User: The target is the cyclic-phosphate processing Receiver domain-containing protein from Paenibacillus.

Target sequence: MINVYLDDFRPCPAGFVLAKNAEECILLLEGEQIGILSLDFDLGWGQPTGLHVVQAMVEKGLYPQEVFLHTSSPSGKMQMYQLLLRHAPEHVRLHNGPMAG

Starting antibody Fv, with heavy (HC) and light (LC) chains each numbered sequentially: VH: EVQLVQSGAEVKKPGASVKVSCKASGYDFTGDFTHWVRQAPGQGLEWIGGILPKRGLTKYRQKFQGRVTMTADTSTSTVYMELSSLRSEDTAVYYCAREEYVPTSRGYTKIFDVWGQGTLVTVSS VL: DVQVTQSPSSLSASVGDRVTITCRSSQSLSDDDTVIFLSWYLHKPGKAPQLLIYEASTRASGVPDRFSGSGSGTDFTLTISSLQPEDFATYYCMQIRNLELTFGQGTKVEIK

Backbone model:
Amino acid sequence: MINVYLDDFRPCPAGFVLAKNAEECILLLEGEQIGILSLDFDLGWGQPTGLHVVQAMVEKGLYPQEVFLHTSSPSGKMQMYQLLLRHAPEHVRLHNGPMAG
Amino acid sequence: EVQLVQSGAEVKKPGASVKVSCKASGYDFTGDFTHWVRQAPGQGLEWIGGILPKRGLTKYRQKFQGRVTMTADTSTSTVYMELSSLRSEDTAVYYCAREEYVPTSRGYTKIFDVWGQGTLVTVSS
Amino acid sequence: DVQVTQSPSSLSASVGDRVTITCRSSQSLSDDDTVIFLSWYLHKPGKAPQLLIYEASTRASGVPDRFSGSGSGTDFTLTISSLQPEDFATYYCMQIRNLELTFGQGTKVEIK
Repeated sequence: MINVYLDDFRPCPAGFVLAKNAEECILLLEGEQIGILSLDFDLGWGQPTGLHVVQAMVEKGLYPQEVFLHTSSPSGKMQMYQLLLRHAPEHVRLHNGPMAG
Repeated sequence: EVQLVQSGAEVKKPGASVKVSCKASGYDFTGDFTHWVRQAPGQGLEWIGGILPKRGLTKYRQKFQGRVTMTADTSTSTVYMELSSLRSEDTAVYYCAREEYVPTSRGYTKIFDVWGQGTLVTVSS
Repeated sequence: DVQVTQSPSSLSASVGDRVTITCRSSQSLSDDDTVIFLSWYLHKPGKAPQLLIYEASTRASGVPDRFSGSGSGTDFTLTISSLQPEDFATYYCMQIRNLELTFGQGTKVEIK
């Protein structure tokens, strides 16, 4: 079981696997059991956003145990959170914000 | 195919409570928010709150906090709104509405595409 | 809390007229190339409200081409290009930016 941090430029927290873009994050979701997944929205100019990852989670039925949203985009955060609220299984812990600390 | 059917008109005295039902059919209502909106005579539309049955999640407009309770019964596909401590100002037609979360060119947005027929609640002494 | 204010509160017009209704928000309803958090609804006496426009300019399914919406930021417009007899109703803008949803006060359109 691994923890994944989706971000295109911030330092990855200790004990986390970095995904630099949506495609890498989706491959990790497909290939690994994930404990904590922390998502950014903006992943660089012209790149699919963290919303694309959430859409793939819903479409494929692939979920971590726990989701945090560490984006500074209020609208991106709301959109990701709203999709997860509607579609994620009840046992997936959802947070409308970043990890503490 | 998708329908919301509400309970019938109610007449109440000030201080009483009213519980309005909204029966969903044609879709899995547990995965969508159901909202309540009212219109008092001579007034505009007013959002009261909403419930997402899958999560047991409710959100109420601040002015109704403490007086409104929304619940769901999955066995009957029915959402309820209960409003307590009724006042004459609560006389209104109450609507339930399905929120659909739909894709757009830029992301996702909320729409209220299916509405119940409305329930008149009259509060008079 | 986000408030939306409509103008005018009422108007009278003839069949065939172009009608314009405005909606102003206390806070921006559009962010950095993201979704625009404004919708328009129609409400006739004795009937449930009906969705017309979402994301400021997208017509809902079955809504005639004579209805159009525009705007971004804080200023939005609903236009009926050629008013028809069936268009008498009260029109509402609604914001969905925050968890609390808010309707405008409404604009009553009366046909002469």

Reply: All structures and binding effects here are computational predictions, not experimental measurements.

User: LC Val35 only grazes target Gln79. Explain briefly how LC V35N changes binding.

Reply: It leaves predicted binding about as is, so the starting design remains the baseline. LC Asn35 also just grazes target Gln79, which suggests a peripheral side chain. Elsewhere, HC Leu57 loses target Leu85 and LC Phe37 loses target Ser75, at no evident cost.

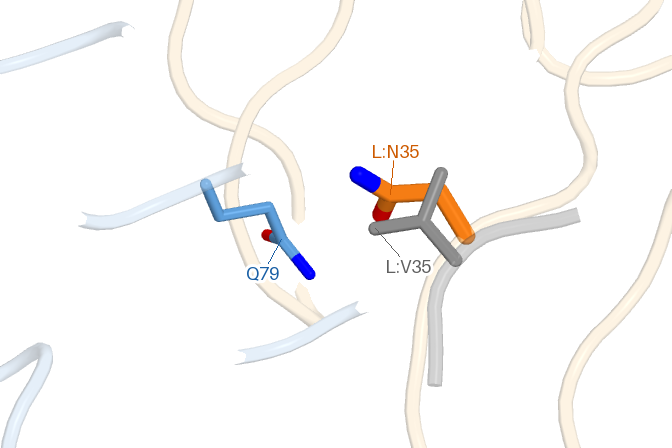
LC V35N beside target Gln79, with the old side chain gray, the new one orange and the target blue. Here and below, any dashes link polar atoms that lie close in one sampled model; a bond that most other predictions lack is treated as absent in the text.

User: HC Tyr101 lies against target Gln82, Leu83 and Arg86. Does HC Y101D do anything to binding?

Reply: Yes, it weakens predicted binding and is dropped. HC Asp101 and Asp32 form salt bridges with target Arg86, but the shorter side chain misses target Gln82 and Leu83, and HC Phe33 leaves the arginine. The added charge pairing apparently cannot replace the lost packing.

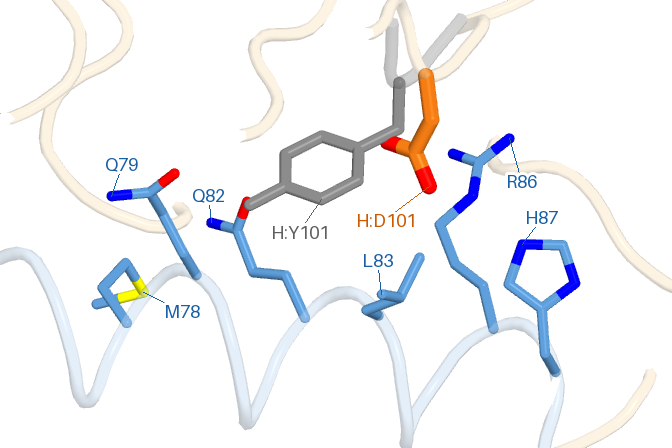
HC Y101D with target Gln82, Leu83 and Arg86.

User: HC Phe33 touches target Arg86. HC Tyr108 rests on target Leu51, Gln55 and Leu83, hydrogen-bonding to Gln55 and, through its backbone, to target Gln79. Does HC F33V with HC Y108A compromise recognition?

Reply: Yes, predicted recognition is severely compromised, and the baseline stands. No reliable bound arrangement emerges. Removing two aromatic rings probably strips away much buried surface, though this design cannot separate their effects.

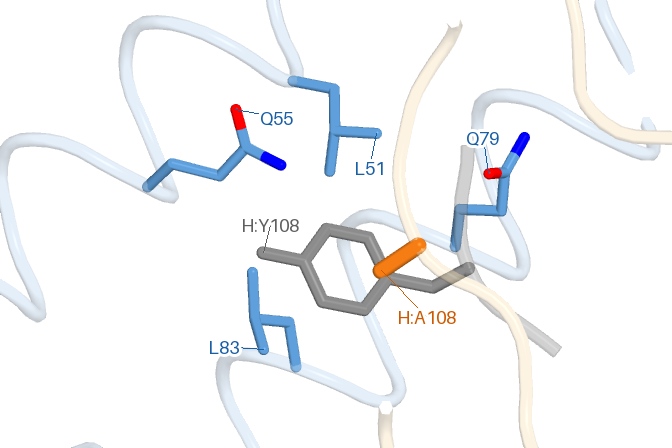
HC Y108A with target Leu51, Gln55, Gln79 and Leu83.

User: HC Leu52 sits against target Leu85. How does HC L52E change binding?

Reply: It sharply erodes modelled binding and is not kept. The antibody can no longer be placed with confidence, plausibly because burying a carboxylate against a leucine costs hydration without supplying a partner charge.

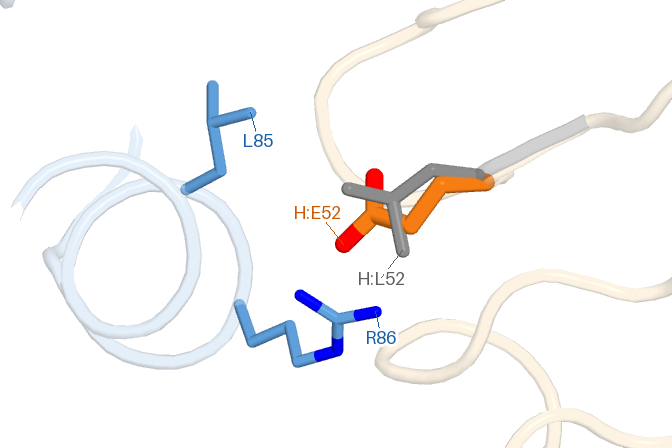
HC L52E laid onto the earlier design's pose, near target Leu85 and Arg86.

User: HC Gly31 skims target Arg86, while HC Tyr101 covers target Gln82, Leu83 and Arg86. Do HC G31K and HC Y101L together affect binding at all?

Reply: Yes, they strengthen predicted binding, and both enter the baseline. HC Leu101 keeps the tyrosine's partners, while HC Lys31 hardly reaches the target. HC Asp32 gains a salt bridge to target Arg86, HC Phe33 shifts from there to target Leu85, and HC Lys110 meets target Met78, although HC Arg55 loses its bond to the target Leu84 backbone. The neighbors may fit better, but neither mutation can be credited alone.

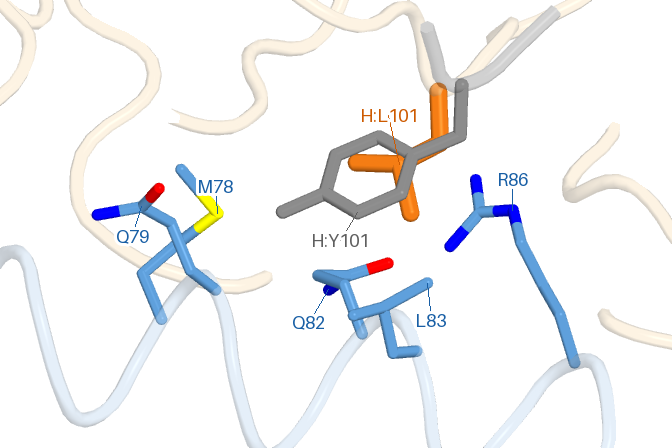
HC Y101L with target Met78, Gln82, Leu83 and Arg86.

User: HC Tyr108 still contacts target Leu51, Gln55, Gln79 and Leu83. Does HC Y108R compromise recognition?

Reply: Yes, computed recognition suffers greatly, so the tyrosine stays. There is no dependable complex to inspect, but a flexible, charged arginine seems ill suited to the two target leucines beneath the ring.

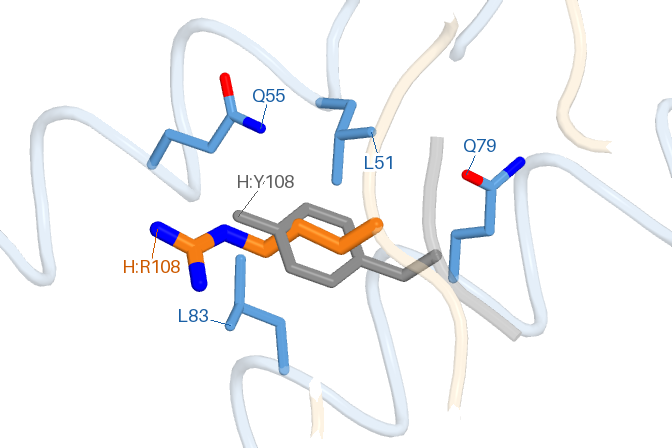
HC Y108R with target Leu51, Gln55, Gln79 and Leu83.

User: HC Lys31 only brushes target Arg86. Explain how HC K31W changes binding.

Reply: It erodes predicted binding, and the lysine stays. HC Trp31 does settle against target Arg86, and some other contacts form. However, HC Lys54 loses its bond to the target Ala88 backbone, and HC Arg55 lets go of target Val92 and Leu94. The bulky ring may unsettle the neighboring CDR-H2 loop.

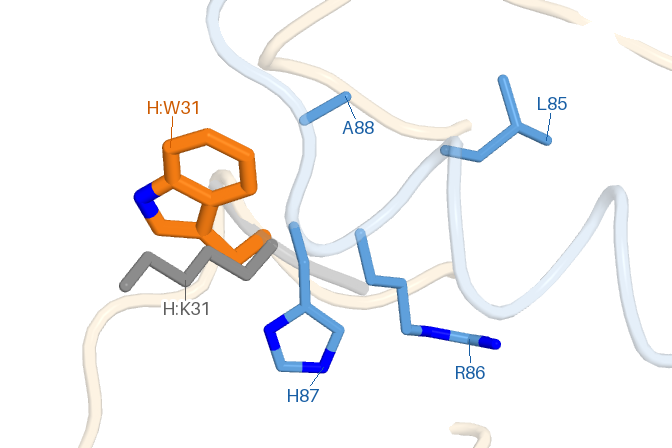
HC K31W with target Leu85, Arg86, His87 and Ala88.

User: LC Asp31 lightly touches target Pro74 and Ser75, and LC Phe37 leans on target Ser75 and Met78. Does LC D31L plus LC F37Q do anything to binding?

Reply: Yes, the pair weakens modelled binding and is dropped. LC Leu31 finds no lasting contact. LC Gln37 hydrogen-bonds to target Ser75, and LC Thr34 to target Gln79, but the ring's packing is gone. Either that loss or an exposed leucine could be responsible.

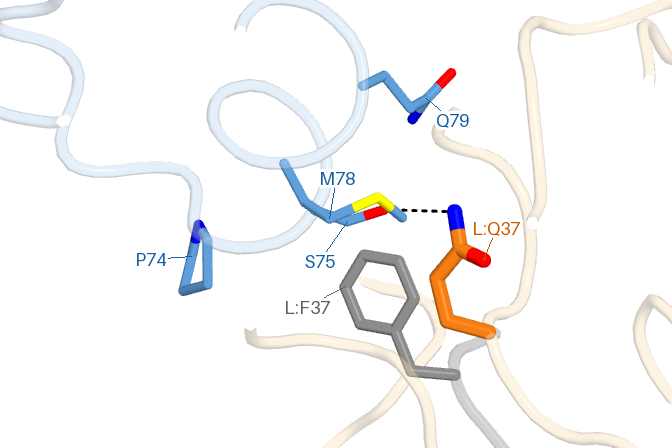
LC F37Q with target Pro74, Ser75, Met78 and Gln79.

User: HC Tyr108 spans target Leu51, Gln55, Gln79 and Leu83, and LC Phe37 meets target Ser75 and Met78. Does HC Y108W with LC F37Q impair recognition?

Reply: Yes, predicted recognition is impaired, and neither is kept. HC Trp108 retains target Leu83 and the backbone bond to Gln79 but loses Leu51 and Gln55. LC Gln37 merely grazes target Gln79. HC Phe33 also leaves target Leu85, and LC Arg97 leaves target Pro74. Poorer packing at either mutated site could explain the decline.

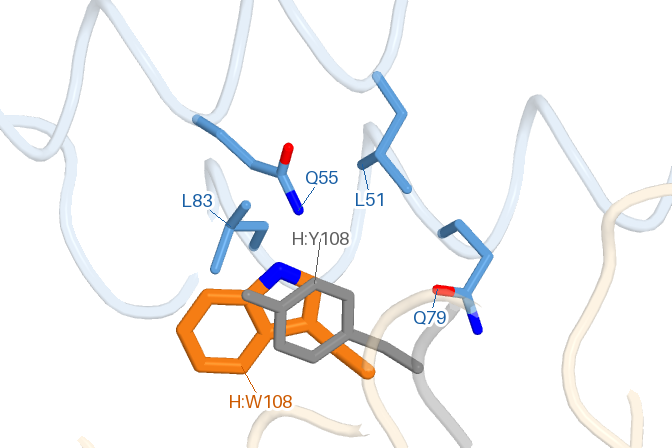
HC Y108W with target Leu51, Gln55, Gln79 and Leu83.

User: HC Leu52 contacts target Leu85, and HC Arg106 skims target Gln79. How do HC L52I and HC R106Y together change binding?

Reply: They leave expected binding much as is, and the baseline holds. HC Ile52 still meets target Leu85, HC Tyr106 only brushes target Leu51 and Gln79, and LC Thr34 loses target Phe41. Unlike glutamate, isoleucine probably preserves the hydrophobic match.

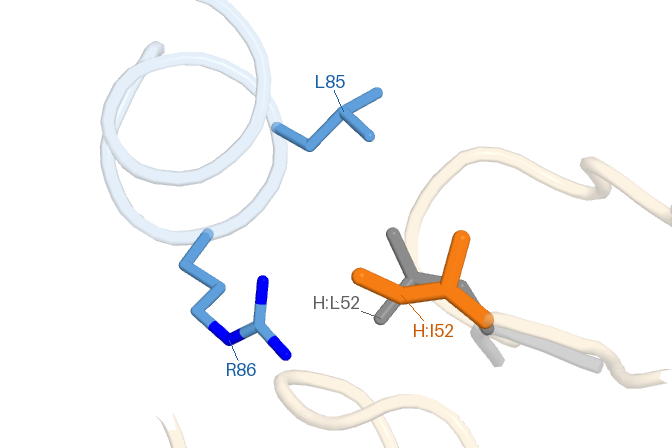
HC L52I with target Leu85 and Arg86.

User: HC Lys31 grazes target Arg86. HC Arg55 lies along target Leu85 and Leu94 and hydrogen-bonds to the target backbone at Ala88, Pro89 and Val92. Does HC K31A with HC R55Y affect binding at all?

Reply: Yes, it greatly weakens predicted binding, so both are dropped. No trustworthy bound structure results. Tyrosine cannot reproduce arginine's array of hydrogen-bond donors, a plausible cause, though the alanine's effect is not isolated.

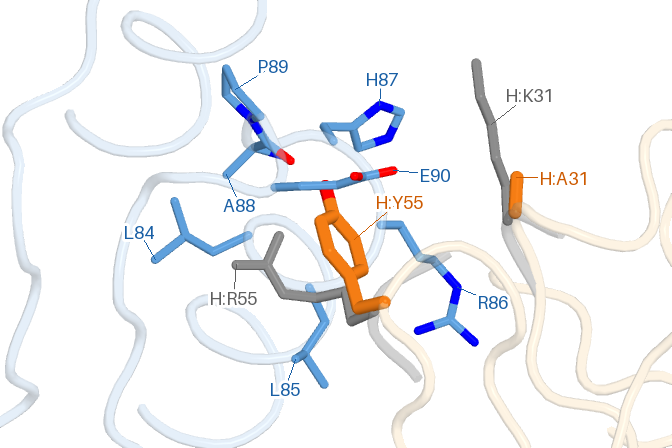
HC R55Y and HC K31A laid onto the earlier design's pose, near target Leu84 through Glu90.

User: Given those same HC Arg55 contacts, does HC R55K alone compromise recognition?

Reply: Yes, modelled recognition is compromised, and the arginine stays. HC Lys55 touches target Leu85 but loses Leu94 and the backbone bonds, while HC Lys110 leaves target Met78 and Gln82. Positive charge alone seems insufficient: this target loop probably needs the branched guanidinium group to reach its carbonyls.

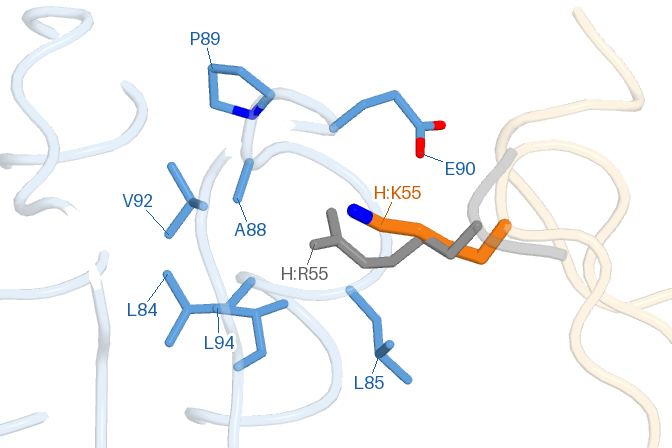
HC R55K with target Leu85, Ala88, Pro89, Val92 and Leu94.

User: HC Lys31 has only its glancing contact with target Arg86. Explain briefly how HC K31S changes binding.

Reply: It leaves predicted binding about the same, so the baseline keeps lysine. Serine makes the same faint contact. Lysine's charge thus appears dispensable, suggesting that HC Y101L mattered more in the earlier pair.

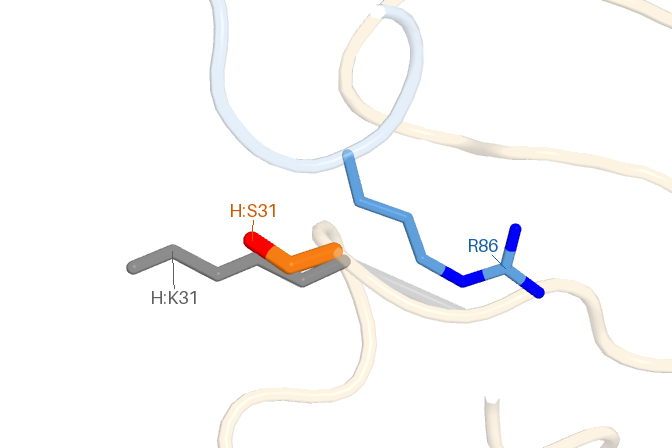
HC K31S beside target Arg86.

User: HC Glu99 forms a salt bridge with target Arg86. Does HC E99D do anything to binding?

Reply: Yes, it strengthens computed binding and joins the baseline. HC Asp99 keeps the salt bridge and adds a hydrogen bond from its backbone to the same arginine, although HC Lys110 loses target Met78. The shorter acid may draw the arginine closer to the CDR-H3 main chain.

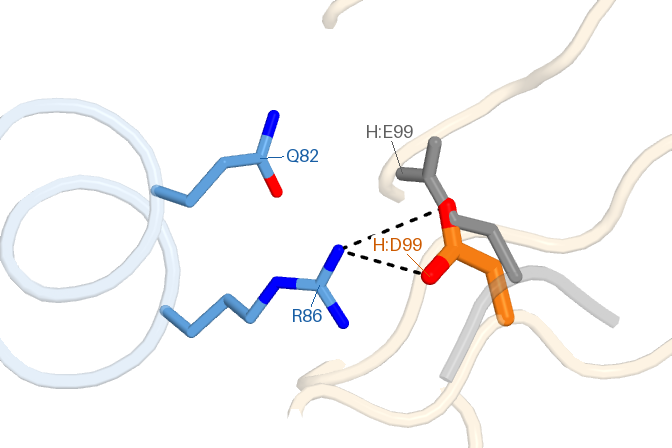
HC E99D with target Gln82 and Arg86.

User: HC Asp32 makes a salt bridge with target Arg86, and LC Arg97 rests on target Pro74. Does HC D32Q with LC R97Y compromise recognition?

Reply: No, predicted recognition is essentially unaffected, and the baseline is unchanged. HC Gln32 hydrogen-bonds to target Arg86, LC Tyr97 covers target Pro74, and HC Lys54 trades packing against target Arg86 for a bond to its backbone. Each replacement may be an adequate stand-in, or their effects may cancel.

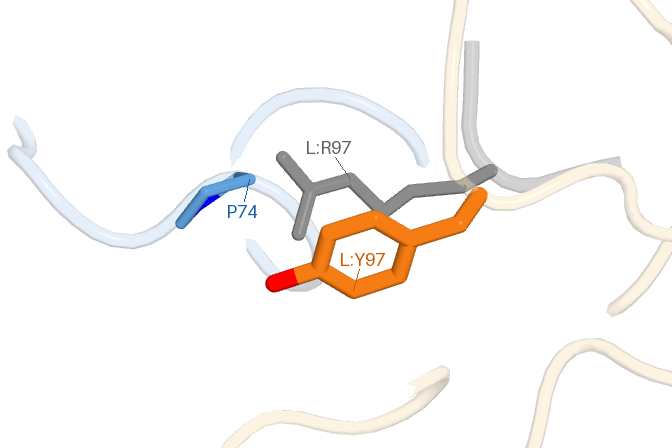
LC R97Y beside target Pro74.

User: LC Phe37 lies against target Ser75 and Met78. How does LC F37M change binding?

Reply: It boosts predicted binding and is carried forward. LC Met37 keeps both partners and adds target Pro74. The LC Val35 backbone gains a hydrogen bond to target Ser75, while HC Arg55 loses one to the target Leu85 backbone. Flexible, nonpolar methionine probably follows the start of this helix better than a rigid ring, while retaining packing that glutamine lacks.

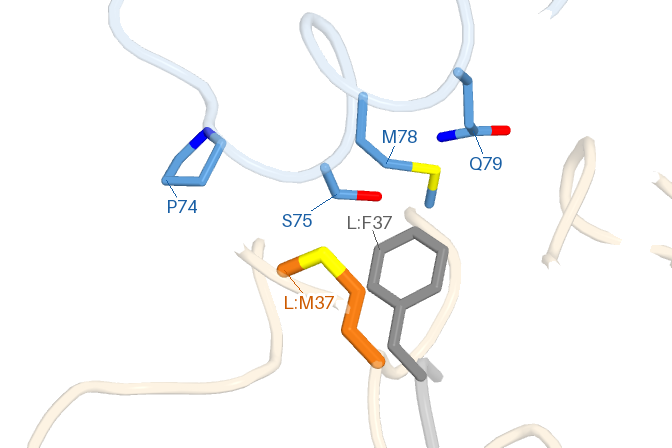
LC F37M with target Pro74, Ser75, Met78 and Gln79.

User: Which design is best overall?

Reply: The one carrying HC G31K, HC E99D, HC Y101L and LC F37M. It is predicted to bind far better than the start, with a confidently modelled interface.

Its sequence: VH: EVQLVQSGAEVKKPGASVKVSCKASGYDFTKDFTHWVRQAPGQGLEWIGGILPKRGLTKYRQKFQGRVTMTADTSTSTVYMELSSLRSEDTAVYYCARDELVPTSRGYTKIFDVWGQGTLVTVSS VL: DVQVTQSPSSLSASVGDRVTITCRSSQSLSDDDTVIMLSWYLHKPGKAPQLLIYEASTRASGVPDRFSGSGSGTDFTLTISSLQPEDFATYYCMQIRNLELTFGQGTKVEIK

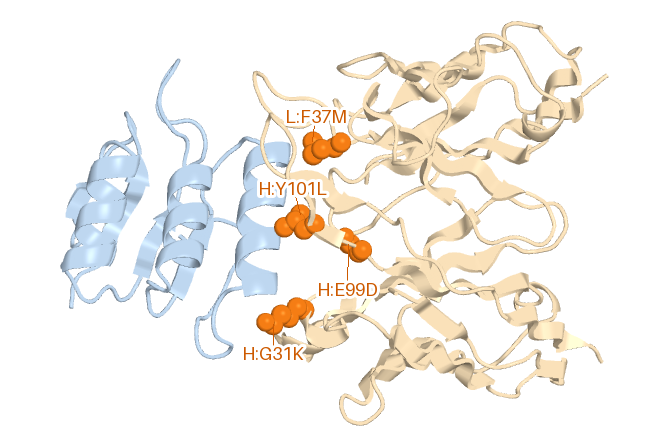
The whole final complex, with the target pale blue, the binder pale orange and side chains that differ from the start as orange spheres.

User: What does this target want from a binder?

Reply: The predictions favor nonpolar packing along the target's helical surface, anchored by well-placed polar groups. Target Leu85 suits hydrophobic partners at HC Phe33, Leu52 and Leu57. Target Gln82, Leu83 and Arg86 suit leucine at HC 101, and the target patch of Leu51, Gln55 and Leu83 favors tyrosine at HC 108. Target Pro74, Ser75 and Met78 prefer methionine at LC 37, with LC Asp31 and Thr34 supplying nearby hydrogen bonds.

For anchors, target Arg86 favors aspartate at HC 99, supported by an acidic or polar residue at HC 32, and the target backbone from Ala88 to Val92 favors arginine at HC 55.

The predictions disfavor charges at HC 52, 101 or 108, replacing HC Arg55, and a bulky ring at HC 31. Glutamine at LC 37 also looks unfavorable, though it appears only alongside other mutations.